Biochemist: The target is a bacterial THIF-type NAD/FAD binding fold domain-containing protein: MKSEQFIRTEKLIGSISQKKIQESTIAVFGLGGVGSFTVEALARAGIGTIIIIDNDTINESNINRQLFATHSTVGKLKIDIARMRILDINPNCIVKAYPVFYKPEETNITNTLNKDLAQCSYIIDAIDTVSSKLKLYETAQNLNIPIISCMGTGNKLDATKFCISDIYKTSVCPLARVIRRECKKRRIKHLKVLYSTETPRTSIIKNDQEESRKIAPASISFVPSVAGLLLAGEVIKEIISKD

The starting nanobody, numbered sequentially: EVQLVESGGGLVQAGGSLRLFCAASGFTFGAYYGAWLRQAPGKRREWVADILNDGDTEYADSVKDRFTISRDNAKNTVSLQMNSLKPEDTAIYFCARVSIGEDEFGFSYPTEVYYWGQGTQVTVSS

The predicted pose of the binder on its target:
Amino acid sequence: MKSEQFIRTEKLIGSISQKKIQESTIAVFGLGGVGSFTVEALARAGIGTIIIIDNDTINESNINRQLFATHSTVGKLKIDIARMRILDINPNCIVKAYPVFYKPEETNITNTLNKDLAQCSYIIDAIDTVSSKLKLYETAQNLNIPIISCMGTGNKLDATKFCISDIYKTSVCPLARVIRRECKKRRIKHLKVLYSTETPRTSIIKNDQEESRKIAPASISFVPSVAGLLLAGEVIKEIISKD
Amino acid sequence: EVQLVESGGGLVQAGGSLRLFCAASGFTFGAYYGAWLRQAPGKRREWVADILNDGDTEYADSVKDRFTISRDNAKNTVSLQMNSLKPEDTAIYFCARVSIGEDEFGFSYPTEVYYWGQGTQVTVSS
């Protein structure tokens, strides 16, 4: 029936809104520093069904910013730790876990996932692979499912500079610039994004090898996590504001 | 040593023009995006213009049709031609280089790895 754990939230938003949250299905793509905190907030809000998509194992280098990354979880699948944590927070939550790398190409697992996505109230993109983001935007548009996408969170210290906007009204963020150009090519007319207006910091440690290979941005614990919480908050506010 | 040195700032009357230059040393601009940003007193740093490694350019709405970003790979410079200047263009202007990465499927994208110049002051009097 009613759970004691949601009484404080119900006092804030009312029983009708709490029921809308409980009846909602939300998919979260990517369980890194952004997505791991997104699923945490969704579970604590009482989202009834959470679909999680991530193929990575937990790495020691993840500990600085990722909720699921501790020394005892290194080497385990992010999806497995996430499922266990979600169910420990809310035993009534239905968790659908896809341990896959979401690729631009179709596969049998992609077709099964797309059927589950078609039933979603919302899709949250926290993927770090740009080709996969672009495919997900097309999928969401084709299924007519709302989506919010996270832009870059690296090389930043000021989590208060995040804002939510349509991709076509964004500025400053170079990833948003490229996403905007690609959305035009793909005839994606609207895309809600979370991005930072903070200019990224100069790297303190020399990246002597940056010219010839992939460069991971530097990161700190309290910036990607805030982005993740803001994504969850925006989605929940949209859900409860609908009639 | 990676360095970006801005020049060409100064005092100009409204309606006037200035050309800013950003000279790079320790790297070659052709492998990066170039950008200009500015910071007015009491405001946050805002993006002004960028130029991608394929030469494609984009501008903030507030400067579109008045400013032109260009790159000269032979001189290893990025420049910003500023025409029809207004008092609200008064700011410190910063040159930036933005590193380019490649995702698992070969898609090129801008990383969040930036290098900054020290800035040059532009003051537009009414």
């Amino acid at each position: 029936m009613k759970s004691e754990q949601f009484i404080r939230t119900e006092k804030l938003i009312g029983s009708i809104s709490q029921k809308k949250i409980q009846e909602s299905t939300i998919a979260v793509f990517g369980l890194g520093g952004v997505g791991s905190f997104t699923v945490e907030a969704l579970a604590r809000a009482g989202i009834g069904t959470i679909i999680i998509i991530d193929n990575d194992t937990i790495n020691e280098s993840n500990i600085n910013r990722q909720l699921f990354a501790t020394h005892s979880t290194v080497g385990k699948l992010k999806i497995d730790i996430a499922r266990m944590r979600i169910l420990d927070i809310n035993p009534n939550c239905i968790v659908k876990a896809y341990p896959v790398f979401y690729k631009p190409e179709e596969t049998n697992i992609t077709n099964t996932l797309n059927k589950d996505l078609a039933q979603c109230s919302y899709i949250i993109d926290a993927i770090d692979t740009v080709s996969s983001k672009l495919k997900l935007y097309e999928t969401a548009q084709n299924l007519n499912i709302p989506i919010i996408s996270c832009m870059g969170t690296g090389n930043k210290l000021d989590a208060t500079k995040f804002c939510i906007s349509d991709i076509y009204k964004t500025s400053v963020c170079p990833l948003a610039r490229v996403i905007r150009r690609e959305c035009k090519k793909r005839r994606i007319k609207h895309l809600k994004v979370l991005y930072s207006t903070e200019t990224p910091r100069t790297s303190i440690i020399k990246n002597d090898q940056e010219e010839s290979r992939k460069i991971a941005p530097a990161s700190i614990s309290f910036v990607p996590s805030v982005a993740g919480l803001l994504l969850a908050g925006e989605v929940i506010k949209e859900i409860i504001s609908k009639d | 040593e990676v360095q970006l040195v801005e020049s060409g700032g100064g005092l100009v009357q409204a309606g006037g023009s200035l050309r800013l230059f950003c000279a790079a040393s320790g790297f070659t601009f052709g492998a990066y995006y170039g950008a200009w940003l500015r910071q007015a007193p009491g405001k946050r740093r805002e993006w002004v213009a960028d130029i991608l490694n394929d030469g494609d350019t984009e501008y903030a709405d507030s400067v579109k049709d008045r400013f032109t970003i260009s790159r000269d790979n032979a001189k290893n410079t990025v420049s910003l031609q500023m025409n029809s200047l207004k008092p609200e263009d008064t700011a410190i202007y910063f040159c930036a280089r933005v590193s380019i990465g490649e995702d698992e499927f070969g898609f090129s994208y801008p990383t969040e790895v930036y290098y900054w110049g020290q800035g040059t002051q532009v003051t537009v009097s009414s």

Structural biologist: Every structure and binding outcome here is a prediction, with no measurements behind it.

Biochemist: The first mutant changes D to Y at position 54, R to Y at 97 and V to N at 113. The originals contact target R181, E210 and I215, respectively. Is it worth pursuing?

Structural biologist: Yes, it is predicted to bind better and becomes the incumbent, the basis for further changes. Both tyrosines forfeit salt bridges and N113 only grazes the target. New contacts elsewhere, including binder F29 against target R213, may compensate.

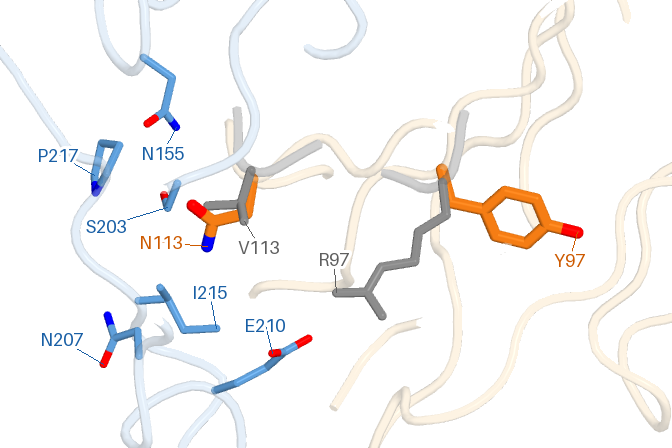
Changes V to N at 113 and R to Y at 97 (old gray, new orange), with target N155, E210 and I215 (blue). Throughout, dashed lines are the polar contacts of just the one model drawn; some don't hold up in repeat predictions, and the text doesn't count them.

Biochemist: Next, F to P at position 27, F to L at 29 and D to N at 103. F27 has no stable partner, F29 touches target E211 and R213, and D103 hydrogen-bonds to target V130 and S131. Is this deleterious?

Structural biologist: Yes, severely, by prediction. No reliable pose emerges, so contacts cannot explain why.

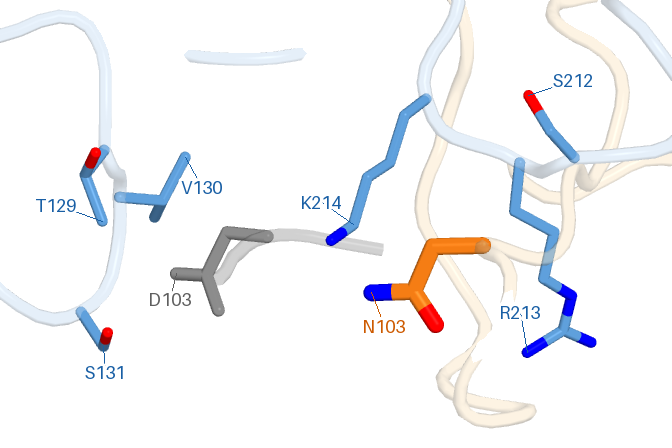
D to N at 103, overlaid on the earlier pose beside target T129, V130 and S131.

Biochemist: Take L to Q at position 52, E to V at 58, I to Q at 100 and E to M at 102. The first two touch target R177, the others R213. What outcome do you expect?

Structural biologist: Likely much weaker binding than the incumbent's. V58 and M102 still touch those arginines but cannot form salt bridges, suggesting that charge pairing matters.

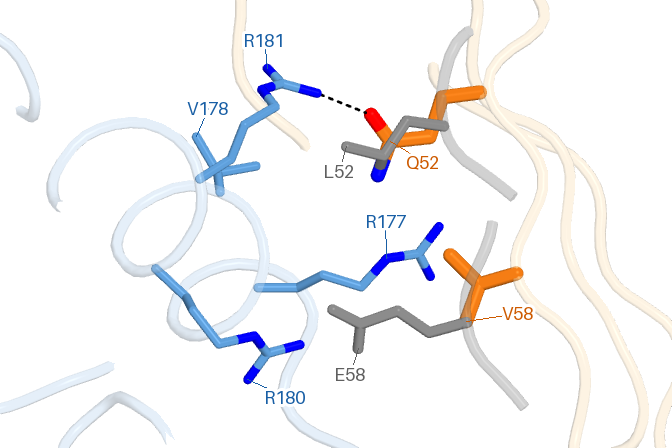
E to V at 58 and L to Q at 52, with target R177, R180 and R181.

Biochemist: Consider I to Y at position 100, E to Y at 102 and E to N at 104. I100 grazes target R213, E102 pairs with it, and E104 hydrogen-bonds to target T129. Worth pursuing?

Structural biologist: No, predicted binding is worse. The tyrosines find little to touch, and N104 bonds to target K214 instead. Removing two acids beside a basic loop may be the cost.

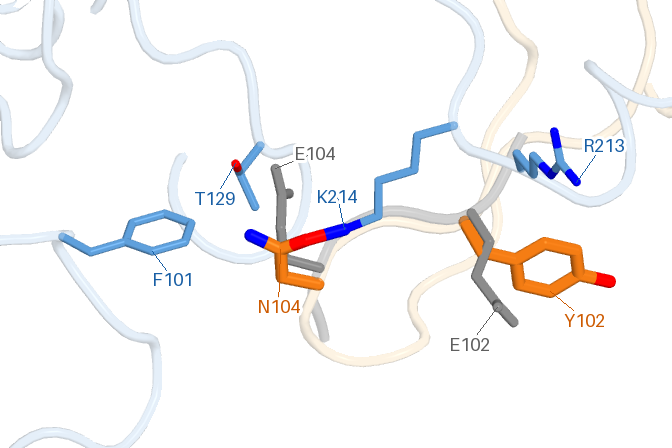
E to Y at 102 and E to N at 104, with target T129, R213 and K214.

Biochemist: Now Y to I at position 33, D to N at 56 and P to V at 110. Y33 and P110 lie against target P174, while D56 pairs with target R181. Does binding suffer?

Structural biologist: Yes, the predicted loss is large. Without a trustworthy pose, the cause stays unclear.

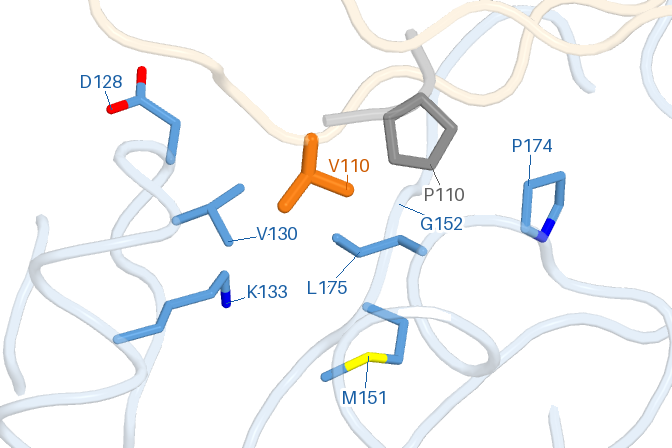
P to V at 110, overlaid on the earlier pose near target P174 and L175.

Biochemist: What is expected from Y to L at position 32, Y to D at 54, G to N at 101 and N to V at 113? Y32 rests on target V178; the others touch little.

Structural biologist: Likely improved binding, making this the incumbent. The restored D54 forms salt bridges with target R181 and K185, and N101 hydrogen-bonds to the backbone of target I215. Either could help; L32 and V113 make only slight contact.

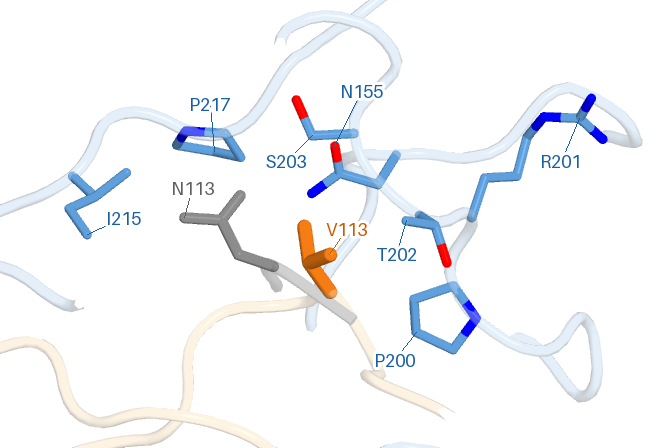
N to V at 113, with target N155, S203 and I215.

Biochemist: Then N to F at position 101, D to S at 103 and F to Y at 105. N101 and D103 bond to target backbone, and F105 nestles against target F101, K103, P104 and T129. Is this one to pursue?

Structural biologist: No, computed binding is far worse. The pose shifts and Y105 retains only target F101. Losing the hydrogen bonds from binder positions 101 and 103 plausibly unseats the CDR3 loop.

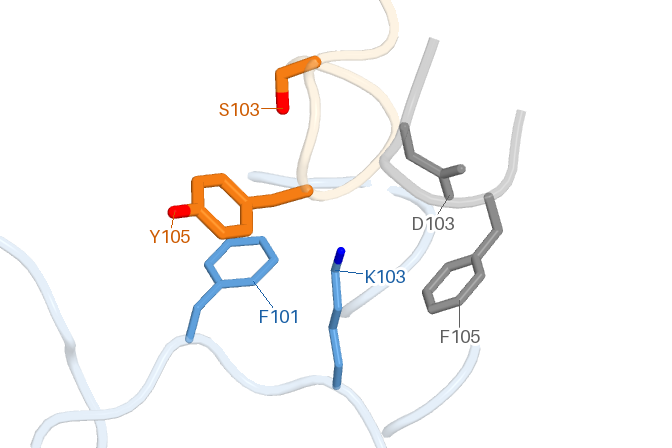
F to Y at 105 and D to S at 103 near target F101 and K103, with the old binder overlaid on the new pose.

Biochemist: Try L to I at position 32, D to Y at 50, S to I at 108 and Y to N at 114. D50 pairs with target R177, Y114 contacts target V172, P174 and P200, and the others touch little. Deleterious?

Structural biologist: Yes, strongly so in the prediction, which gives no dependable pose. Sacrificing a salt bridge and aromatic packing is one possible cause.

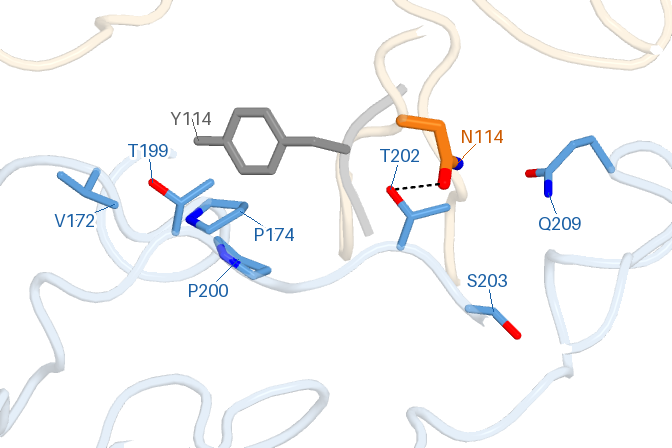
Y to N at 114, with target V172, P174 and P200.

Biochemist: Give me the expected outcome of Y to L at position 33 alone, where the tyrosine leans on target R177.

Structural biologist: Likely improved, and it becomes the incumbent. Leucine keeps that contact, and binder E58 gains packing against target R180. The smaller side chain may let this helix settle closer.

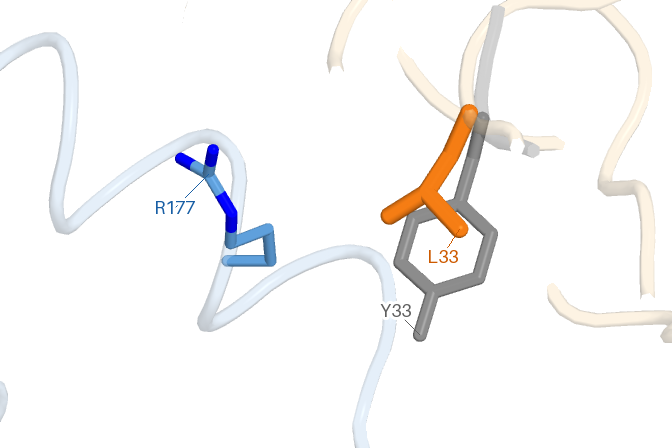
Y to L at 33, beside target R177.

Biochemist: Next, F to G at position 29, L to M at 33, L to F at 52 and F to D at 105. F29 covers target E211 through R213, both leucines touch target R177, and F105 occupies the patch around target P104. Worth pursuing?

Structural biologist: No, it is predicted to bind far worse. The pose moves, and neither G29 nor D105 holds a contact, probably for want of the broad aromatic surfaces.

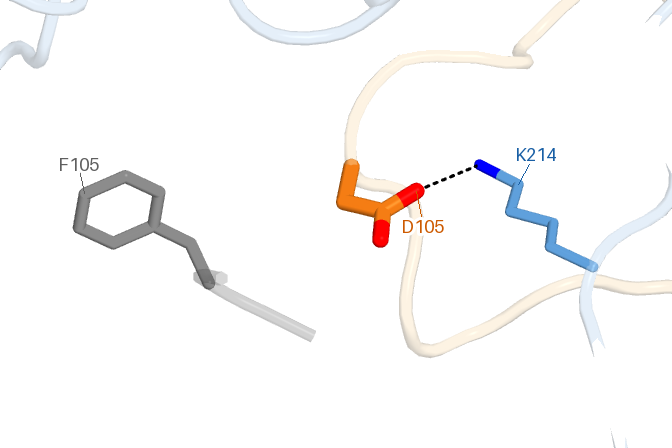
F to D at 105 near target K214, with the old binder overlaid on the new pose.

Biochemist: How about E to R at position 102, F to Y at 105 and E to F at 112? E102 pairs with target R213, F105 fills its patch, and E112 bonds to the backbone of target G154. Is that harmful?

Structural biologist: Yes, modelled binding drops. Y105 keeps its partners and F112 finds packing around target I215, but the salt bridge and backbone bond disappear. R102 may also repel target R213.

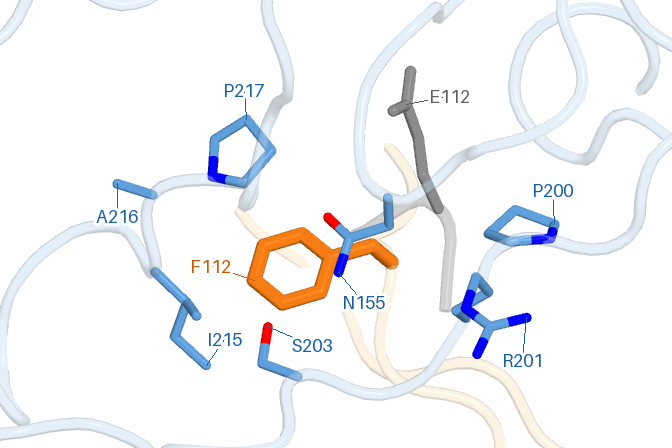
E to F at 112, with target N155, I215, A216 and P217.

Biochemist: What do you expect of N to Y at position 101 alone? The asparagine touches target K214 and I215, bonding to the latter's backbone.

Structural biologist: Likely greatly impaired binding. Tyrosine keeps the packing without the hydrogen bond, and binder D54 loses its salt bridge to target K185. Its bulk may disturb the wider fit.

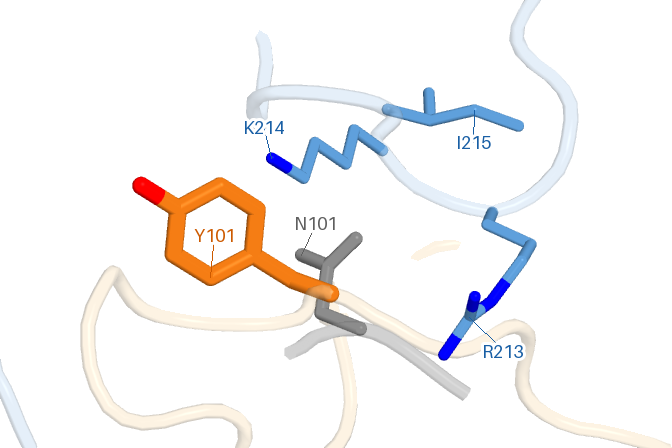
N to Y at 101, with target R213, K214 and I215.

Biochemist: Is N to G at position 101, replacing that same asparagine, worth pursuing?

Structural biologist: No, predicted binding is worse. Glycine merely brushes target R213. Since it adds no bulk, asparagine's own contacts appear to matter.

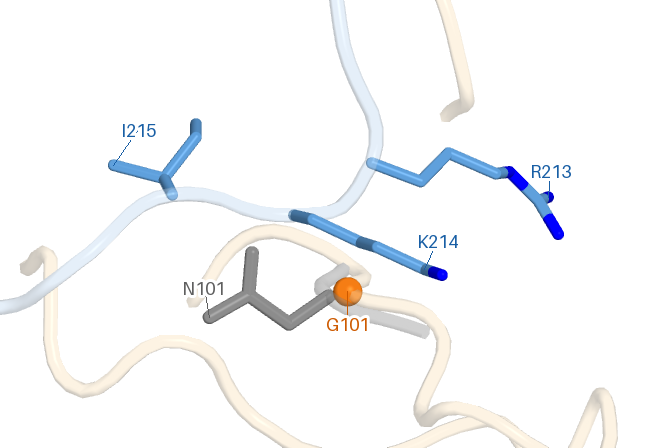
N to G at 101, with target R213, K214 and I215.

Biochemist: Now F to Y at position 105, Y to I at 109, E to M at 112 and Y to F at 114. Their target partners include P104, V130, G154 and V172, respectively. Deleterious?

Structural biologist: Yes, heavily, as modelled. The pose shifts, Y105 keeps only target K103, and I109 and M112 hardly engage. Lost hydrogen bonds at binder positions 112 and 114 may contribute.

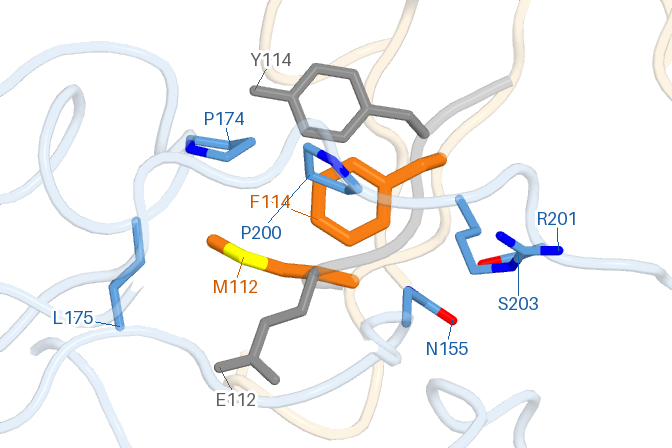
E to M at 112 and Y to F at 114 near target N155, P174 and P200, with the old binder overlaid on the new pose.

Biochemist: Take F to D at position 29, L to Y at 33, S to P at 99 and Y to W at 114. S99 lacks a steady partner; the others touch target R213, R177 and V172, respectively. Your expectation?

Structural biologist: Likely impaired relative to the incumbent. D29 scarcely reaches target R213, and W114 stays on target P174 and P200 but loses tyrosine's hydrogen bonds. Either loss could matter, as could undoing L33.

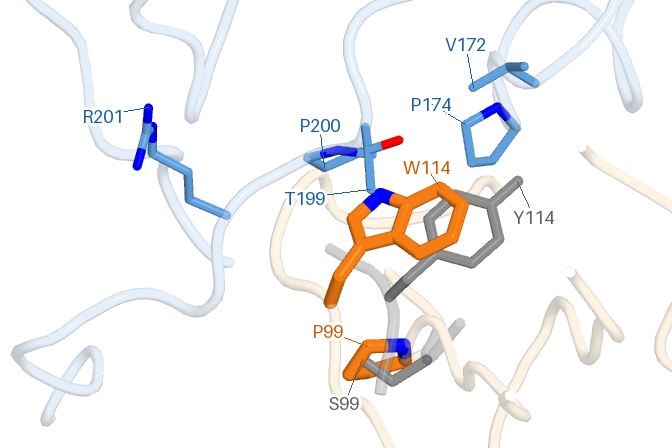
Y to W at 114 and S to P at 99, with target V172, P174 and P200.

Biochemist: Consider L to F at position 52, E to D at 58, N to E at 101 and Y to L at 114. L52 and E58 grip the target's R177 helix, while N101 and Y114 bond to target backbone. Worth pursuing?

Structural biologist: No, computed binding is far worse. D58 keeps the salt bridge to target R177 but loses R180 and K184, perhaps through shorter reach. E101 hardly engages, and L114 loses the proline packing.

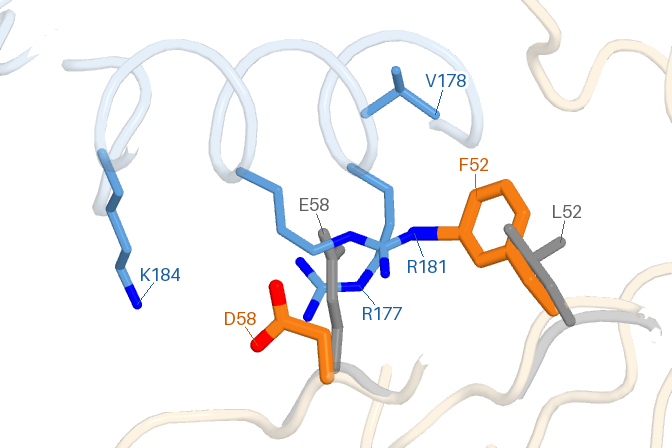
E to D at 58 and L to F at 52 near target R177, R181 and K184, with the old binder overlaid on the new pose.

Biochemist: And T to S at position 57, where threonine just grazes target R177? Is it deleterious?

Structural biologist: No, it is predicted to be about neutral, so the incumbent stays. Serine grazes the same arginine, suggesting the methyl group adds little.

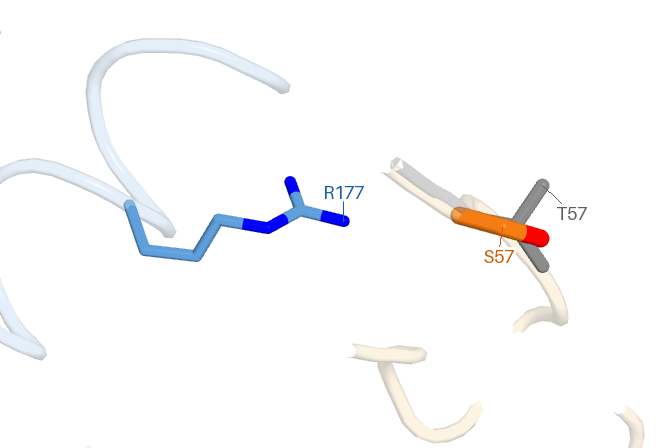
T to S at 57, beside target R177.

Biochemist: Which design comes out best overall?

Structural biologist: The one carrying L32, L33, Y97 and N101, predicted to bind far better than the start: EVQLVESGGGLVQAGGSLRLFCAASGFTFGALLGAWLRQAPGKRREWVADILNDGDTEYADSVKDRFTISRDNAKNTVSLQMNSLKPEDTAIYFCAYVSINEDEFGFSYPTEVYYWGQGTQVTVSS

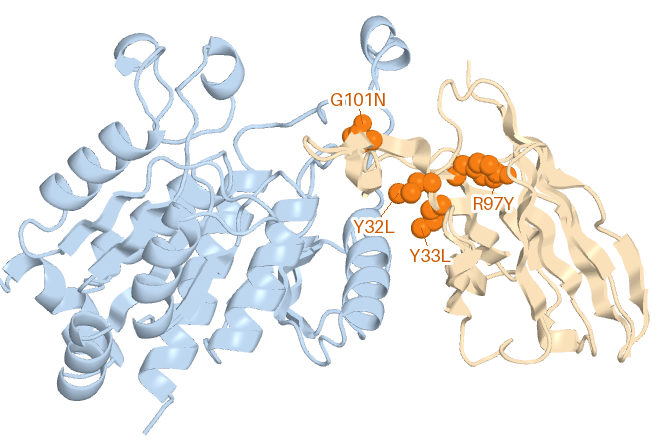
The final complex, with target pale blue, binder pale orange and side chains differing from the start as orange spheres.

Biochemist: What does this target want from a binder?

Structural biologist: The predictions favor acids at binder positions 50, 54, 56 and 58, facing the target's basic helix from R177 to K185, with leucines at 33 and 52 alongside. They favor binder N101, D103, E112 and Y114 for hydrogen bonds to target backbone, E102 opposite target R213, and aromatic packing from binder F29, F105 and Y114.

Single changes directly support only L33 and N101; the rest is inferred from contacts and combined changes. The predictions argue against removing those acids, stripping the aromatic rings, or putting glycine or a bulky ring at binder position 101.